# Mutating a minibinder against a RelE/ParE family toxin

The target was a type II toxin-antitoxin system RelE/ParE family toxin from Anaerolineae.

Target sequence: MTTKVNVPPPFLSKLKRLERKYQAVSTEVDNLIARLESDERPGDKIPSVGYDVYKVRLKNPSAGKGKSGGFRVIYYIQLADQVILLTIYSKSQQSDISAEQLRRIIEEYIPPDASE

Starting binder sequence: MSEELEEEAEEELLRLVREGKYTLEEIKEIVRRYGAETISEAIERLKKRLERGEVDEERLAKVLEAAAQFIPPGQNFDYTMVYRIIMAYVRKRQ

This is the structural model for those sequences.
């Protein structure tokens, strides 16, 4: 059984914006998707969200400057074999996303399973 | 048979790609009419056309991105295939 990775339009939109600015960020996302499809779950669980949400750091291939940092991808494990990419951002341009913001994103994209 | 619906959906999307002019409402109606699974299979057919050089990559990427807006996550739809097509085009614009 392999993991199905969902790349919904809001994630894609943010990635496109970053790719114009930081060439090759999408290659790092491709690597992440491959790892997730191979049942890896990289990164650290984000506490206090109420959902099984992970943050993973991706390197910035263009980073010659020290504190520019890399990129952060937030993903949600909806089912054992289904992952949804929620958002991506550059740490140099944005502070960490809050648990409340993550709950809003998840609840906006994915209606509660009880409603189905 | 579902293959007939896949072919119809492919033809509808291909028409939009070839004309290069459409509205979001036209795409929404196509998605509603055929459903996520059939649209996903139609896109796979369009991907093969792209690989053979039979469709304009930019126009296809734009149509697919618009169609994906009407398909919620978790449905039987290959988002990774659509993502790869769109990002291949975006990378070439760099």
């Amino acid at each position: 059984m392999t993991t199905k990775v969902n790349v919904p339009p809001p994630f894609l939109s943010k990635l496109k914006r970053l790719e114009r600015k930081y060439q090759a960020v999408s290659t790092e996302v491709d690597n992440l998707i491959a790892r997730l499809e191979s049942d890896e779950r990289p990164g650290d669980k984000i506490p206090s969200v109420g959902y099984d949400v992970y943050k993973v750091r991706l390197k910035n291939p263009s980073a010659g400057k020290g504190k520019s940092g890399g990129f952060r991808v937030i993903y949600y494990i909806q089912l054992a074999d289904q992952v949804i990419l929620l958002t991506i951002y550059s740490k140099s341009q944005q502070s960490d996303i809050s648990a409340e913001q993550l709950r809003r994103i998840i609840e906006e994209y994915i209606p509660p399973d009880a409603s189905e | 048979m579902s293959e007939e619906l896949e072919e119809e959906a492919e033809e509808e999307l291909l028409r939009l790609v070839r004309e290069g002019k459409y509205t979001l409402e036209e795409i929404k109606e196509i998605v509603r009419r055929y459903g996520a699974e059939t649209i996903s299979e139609a896109i796979e057919r369009l991907k093969k056309r792209l690989e053979r050089g039979e469709v304009d990559e930019e126009r296809l990427a734009k149509v697919l991105e618009a169609a994906a807006q009407f398909i919620p996550p978790g449905q039987n739809f290959d988002y990774t295939m659509v993502y790869r097509i769109i990002m291949a085009y975006v990378r070439k614009r760099q």

All structures and binding outcomes here were predicted by computer, and none was measured.

1. The first mutant changed the binder from E to I at position 44 and F to E at position 77. E44 had no lasting target contact, while the backbone of loop residue F77 hydrogen-bonded to target K4. The pair was predicted to be highly unfavorable for binding. No reliable pose emerged, neither mutation could be singled out, and the starting design remained the incumbent.

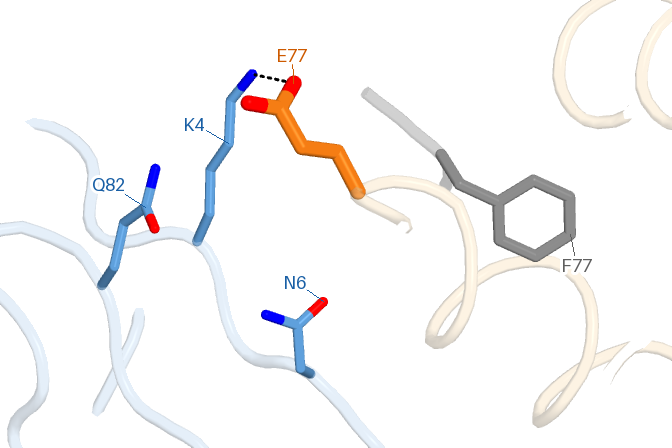
F to E at binder position 77 near target K4, N6 and Q82, with the old side chain gray, the new one orange and target residues blue. In every panel, a dashed line is a polar contact in that particular model; the text follows the consensus of the predictions, so the two can differ.

2. V to K at position 90 replaced a residue in the binder's fifth helix that rested against target K16 and E19. Relative to the incumbent, it made the predicted interaction much weaker. The mutant had no dependable pose and was dropped. A positive charge beside target K16 and nearby R20 was probably repelled.

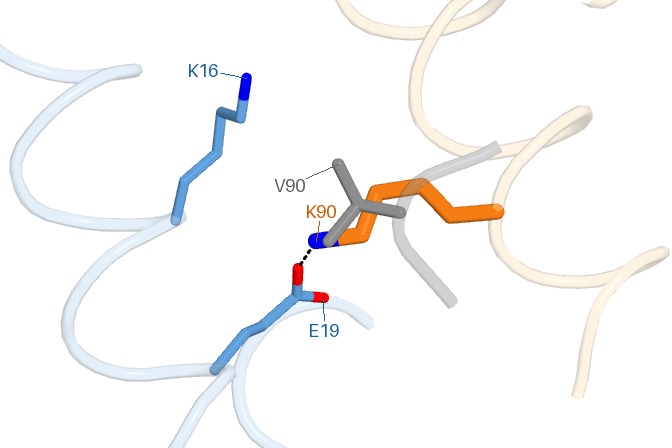
V to K at binder position 90, with target K16 and E19.

3. This mutant paired E to P at position 65 with R to K at position 84. Binder E65, in the fourth helix, formed a salt bridge with target K16, while R84 only grazed target I33 and E37. With both in place, the target was predicted to be engaged far worse than by the incumbent. The complex could not be modelled reliably. Proline removes the charge and tends to break helices, making it the likelier, though unconfirmed, cause.

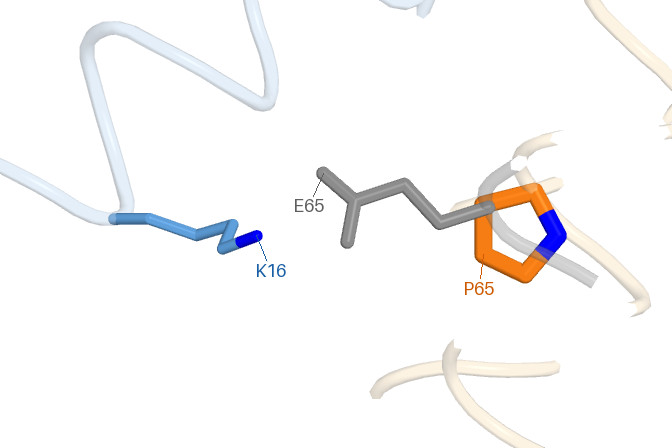
E to P at binder position 65, overlaid on the earlier design's pose, with target K16.

4. P to K at position 73 altered a binder loop residue lying against target P8, I84 and Y109. The mutation left the predicted stability of the complex essentially unchanged and was not kept. K73 lay against target E108 instead. Binder Y79 gained contact with target P9 while binder Y83 lost target L12, so gains and losses may have cancelled.

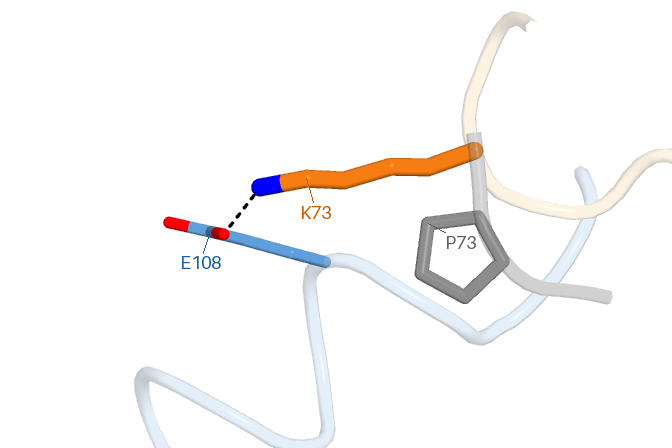
P to K at binder position 73, with the old binder overlaid on the new pose and target E108 shown.

5. Two changes were made to the binder: T to R at position 38, which had no stable target contact, and Q to R at position 69, which touched target P9. The predicted outcome for binding was no real change, so the incumbent stood. R38 found no partner, and R69 merely brushed target P9 and S13. Binder Y79 reached target P9 and binder R84 formed a salt bridge with target E37, without evident benefit.

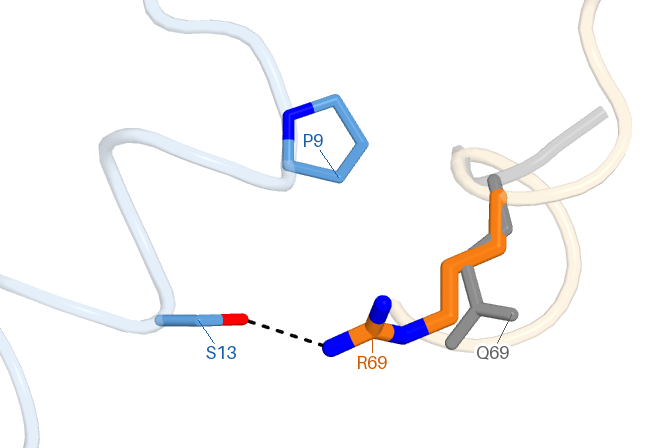
Q to R at binder position 69, with target P9 and S13.

6. F to E at position 77 was next tried alone, at the residue whose backbone bonded to target K4. It was predicted to be highly unfavorable. Again there was no credible pose, so this mutation was enough to account for the first mutant's result. A backbone bond does not explain the side-chain preference, but the ring may have helped hold the loop in shape.

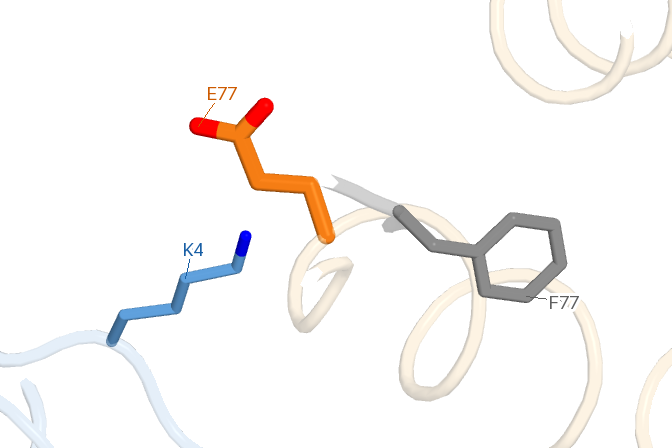
F to E at binder position 77, overlaid on the earlier design's pose, with target K4.

7. Y to W at position 79 enlarged an aromatic residue in the fifth helix that lay against target N6 and V7. It made the predicted interaction stronger, and this mutant became the incumbent. W79 kept both contacts, reached target P8 and hydrogen-bonded to N6. Binder Y83 also gained target V29, and binder R84 paired with target E37. The broader ring, with its NH donor, probably suited this partly polar stretch.

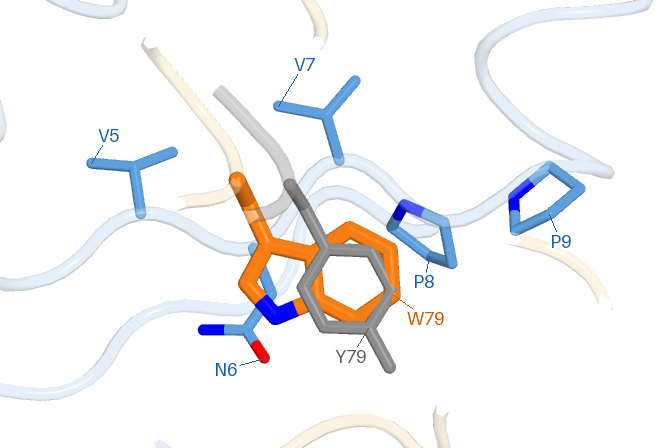
Y to W at binder position 79, with target V5 through P9.

8. This mutant combined Y to F at position 22 with T to V at position 80. Binder Y22 had no lasting target contact, and T80 only skimmed target V5, I33 and E37 in the incumbent. The target was predicted to be engaged better, and both mutations were carried forward. V80 settled against target V5 and I33, F22 made no steady contact, and binder Q94 lost target Q23. Swapping a hydroxyl for a methyl beside nonpolar residues plausibly helped, though it was not tested alone.

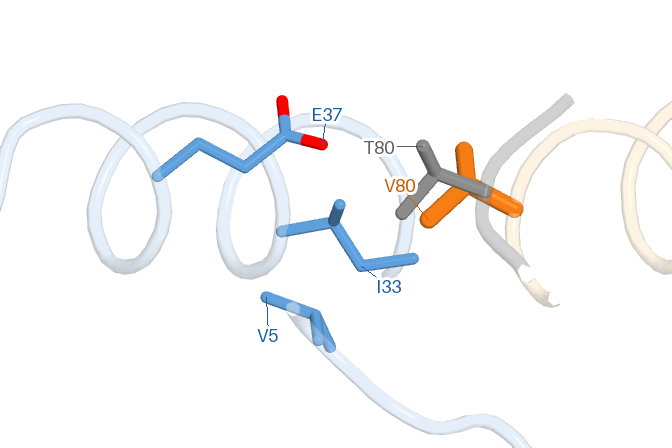
T to V at binder position 80, with target V5, I33 and E37.

9. I to V at position 86 shortened a fifth-helix side chain that touched target L12. The modelled complex was about as stable as before, and the incumbent stayed. V86 still met L12 and also touched target K16, suggesting that the extra carbon mattered little.

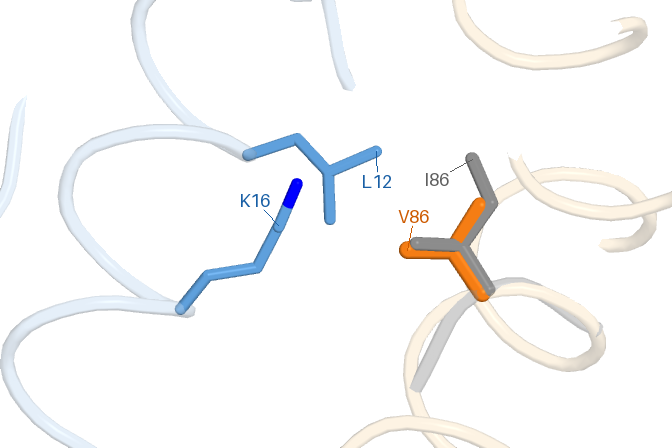
I to V at binder position 86, with target L12 and K16.

10. The binder received P to E at position 73, which had contacted target P8, I84 and Y109, and V to T at position 90, beside target K16 and E19. The predicted outcome was a steep decline, and the pair was discarded. E73 held only Y109, and T90 scarcely reached its neighbors. Binder G74 lost its backbone bond to target N6, while binder V80 and I86 lost target I33 and L12. The interface apparently loosened broadly, but the two mutations' shares could not be separated.

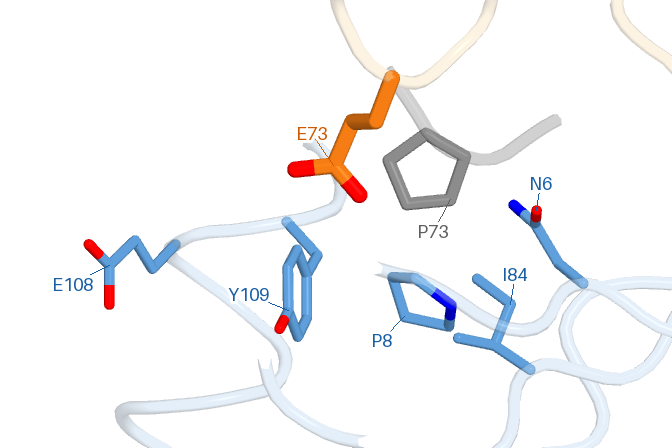
P to E at binder position 73, with target N6, P8, I84, E108 and Y109.

11. A to E at position 68 came with Y to H at position 83. Binder A68 just reached target P9. Y83 lay against target V7, L15, V29, D30 and I33, hydrogen-bonding to D30 and the backbone of S26. The pair was predicted to be very unfavorable and was not kept. No trustworthy pose resulted. The shorter histidine probably could not both fill that nonpolar site and reach the polar partners, although E68 may also have contributed.

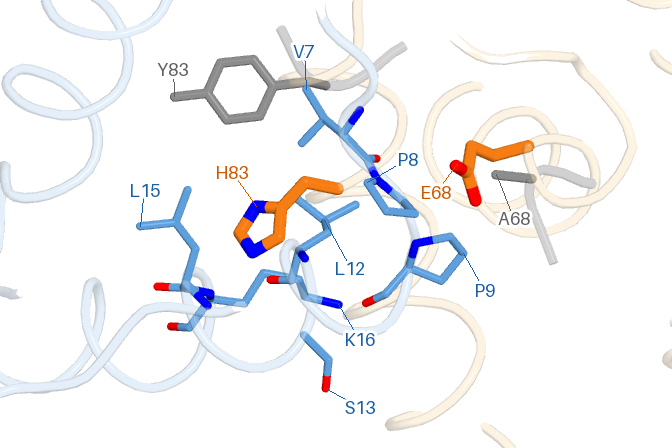
Y to H at binder position 83 and A to E at position 68, overlaid on the earlier design's pose, with target residues including V7, P9, L12 and L15.

12. V to E at position 90 revisited the binder residue next to target K16 and E19. Relative to the incumbent, the predicted interaction was neither stronger nor weaker, so valine stayed. E90 touched K16 and formed salt bridges with target K16 and R20. This fitted the idea that lysine had been repelled, while the cost of shedding water may have offset the new bridges.

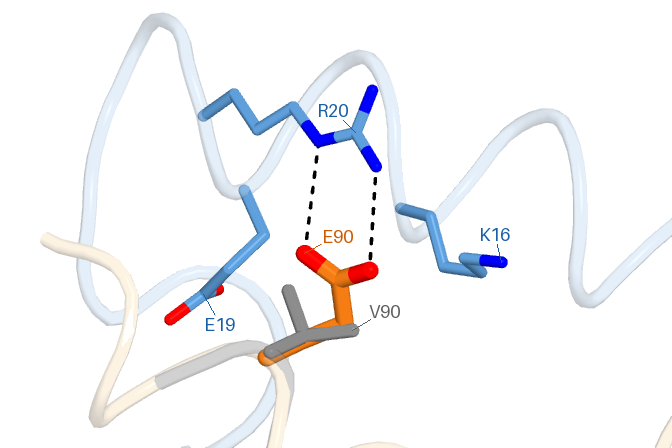
V to E at binder position 90, with target K16, E19 and R20.

13. T to V at position 38 changed a third-helix residue with no stable target contact. The target was predicted to be engaged about as well as by the incumbent, which was retained. Like arginine earlier, valine found no partner, presumably because this position lay outside the interface.

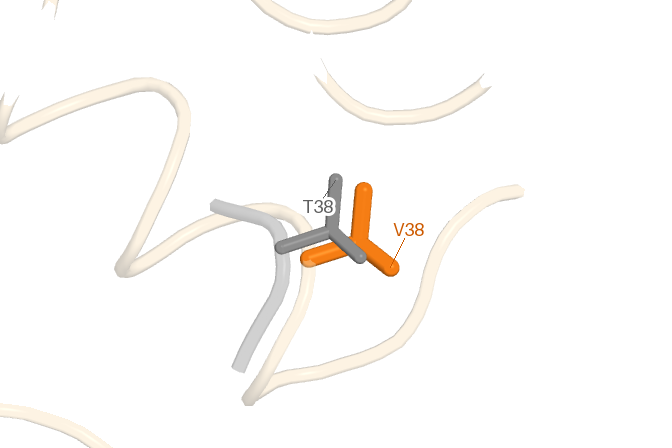
T to V at binder position 38, with no target residue close enough to draw.

14. This mutant carried two loop mutations, D to S at position 56 and Q to S at position 75. Binder D56 had no lasting target contact, and the backbone of Q75 bonded to target K4. Together they were predicted to stabilize the complex, giving a new incumbent. S56 made no steady contact and S75 only grazed target K4 and N6, but binder N76 gained a hydrogen bond to K4. Binder Y83 lost its packing against target D30 while keeping the hydrogen bond. The loop may have settled more favorably, though neither mutation could be credited alone.

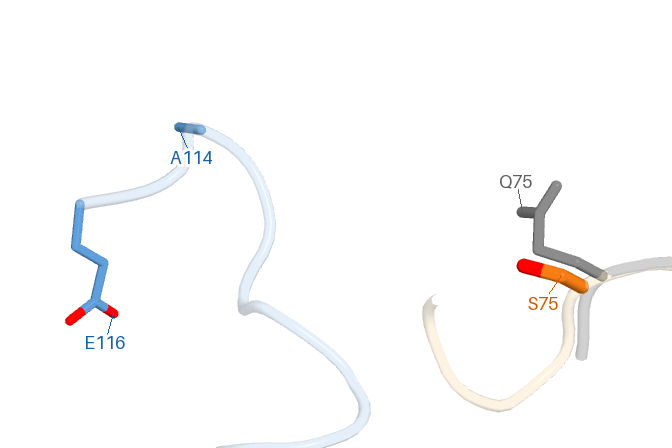
Q to S at binder position 75, with target A114 and E116.

15. One change was made to the binder: V to L at position 80, which sat against target V5 and I33. The predicted outcome was a sharp decline, so valine stayed. L80 kept only I33. Although binder V90 gained contact with target E19, hydrogen bonds were lost from binder G74 and W79 to target N6, and from binder F77 to target K4. The longer side chain probably pushed the binder away from that strand.

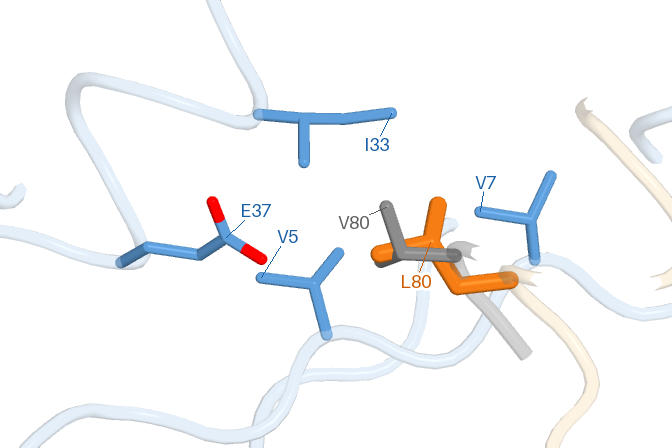
V to L at binder position 80, with target V5, V7, I33 and E37.

16. N to Y at position 76 was combined with F to M at position 77. Both original binder residues hydrogen-bonded to target K4, F77 through its backbone. The pair was predicted to be strongly unfavorable, and the incumbent stood. No reliable pose was found. Losing the phenylalanine ring may again have unsettled the loop, but the bulky Y76 could also have been responsible.

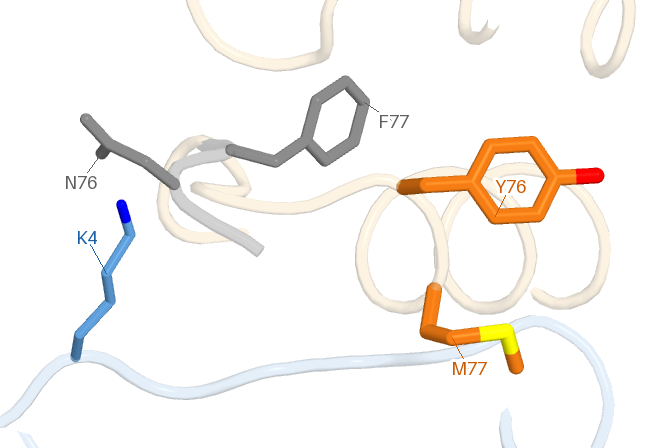
F to M at binder position 77 and N to Y at position 76, overlaid on the earlier design's pose, with target K4.

The best design was mutant 14, which had a confidently modelled interface and was predicted to bind far better than the start. It carried Y to F at position 22, D to S at 56, Q to S at 75, Y to W at 79 and T to V at 80.

Final binder sequence: MSEELEEEAEEELLRLVREGKFTLEEIKEIVRRYGAETISEAIERLKKRLERGEVSEERLAKVLEAAAQFIPPGSNFDWVMVYRIIMAYVRKRQ

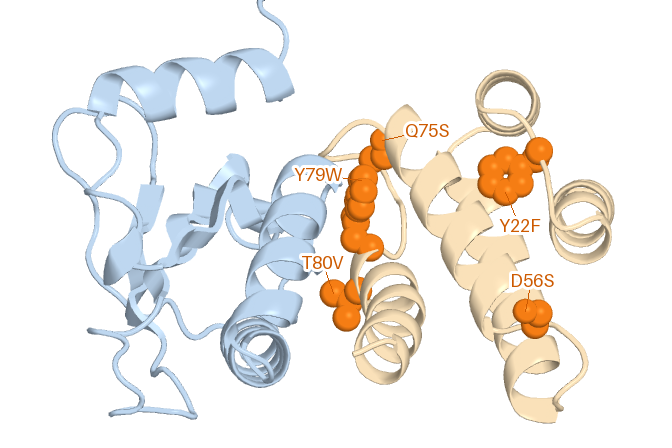
The final complex, with the target pale blue, the binder pale orange and side chains differing from the start as orange spheres.

The predictions favored a binder that hydrogen-bonded to target K4 and N6 through loop residues G74, N76 and F77, with phenylalanine kept at 77. In the fifth helix, they favored tryptophan at 79 against target N6 to P8, a compact nonpolar residue at 80 against target V5 and I33, and tyrosine at 83 for both packing and hydrogen bonds. Binder M87 and either isoleucine or valine at 86 covered target L12. Binder E65 and R91 supplied complementary charges for target K16 and D30, and position 90 accepted valine or glutamate.

The predictions disfavored glutamate at 77, leucine at 80 and lysine at 90. Proline at 65, glutamate at 68 or 73, tyrosine at 76, methionine at 77, histidine at 83 and threonine at 90 also warranted caution, although each appeared only alongside another mutation.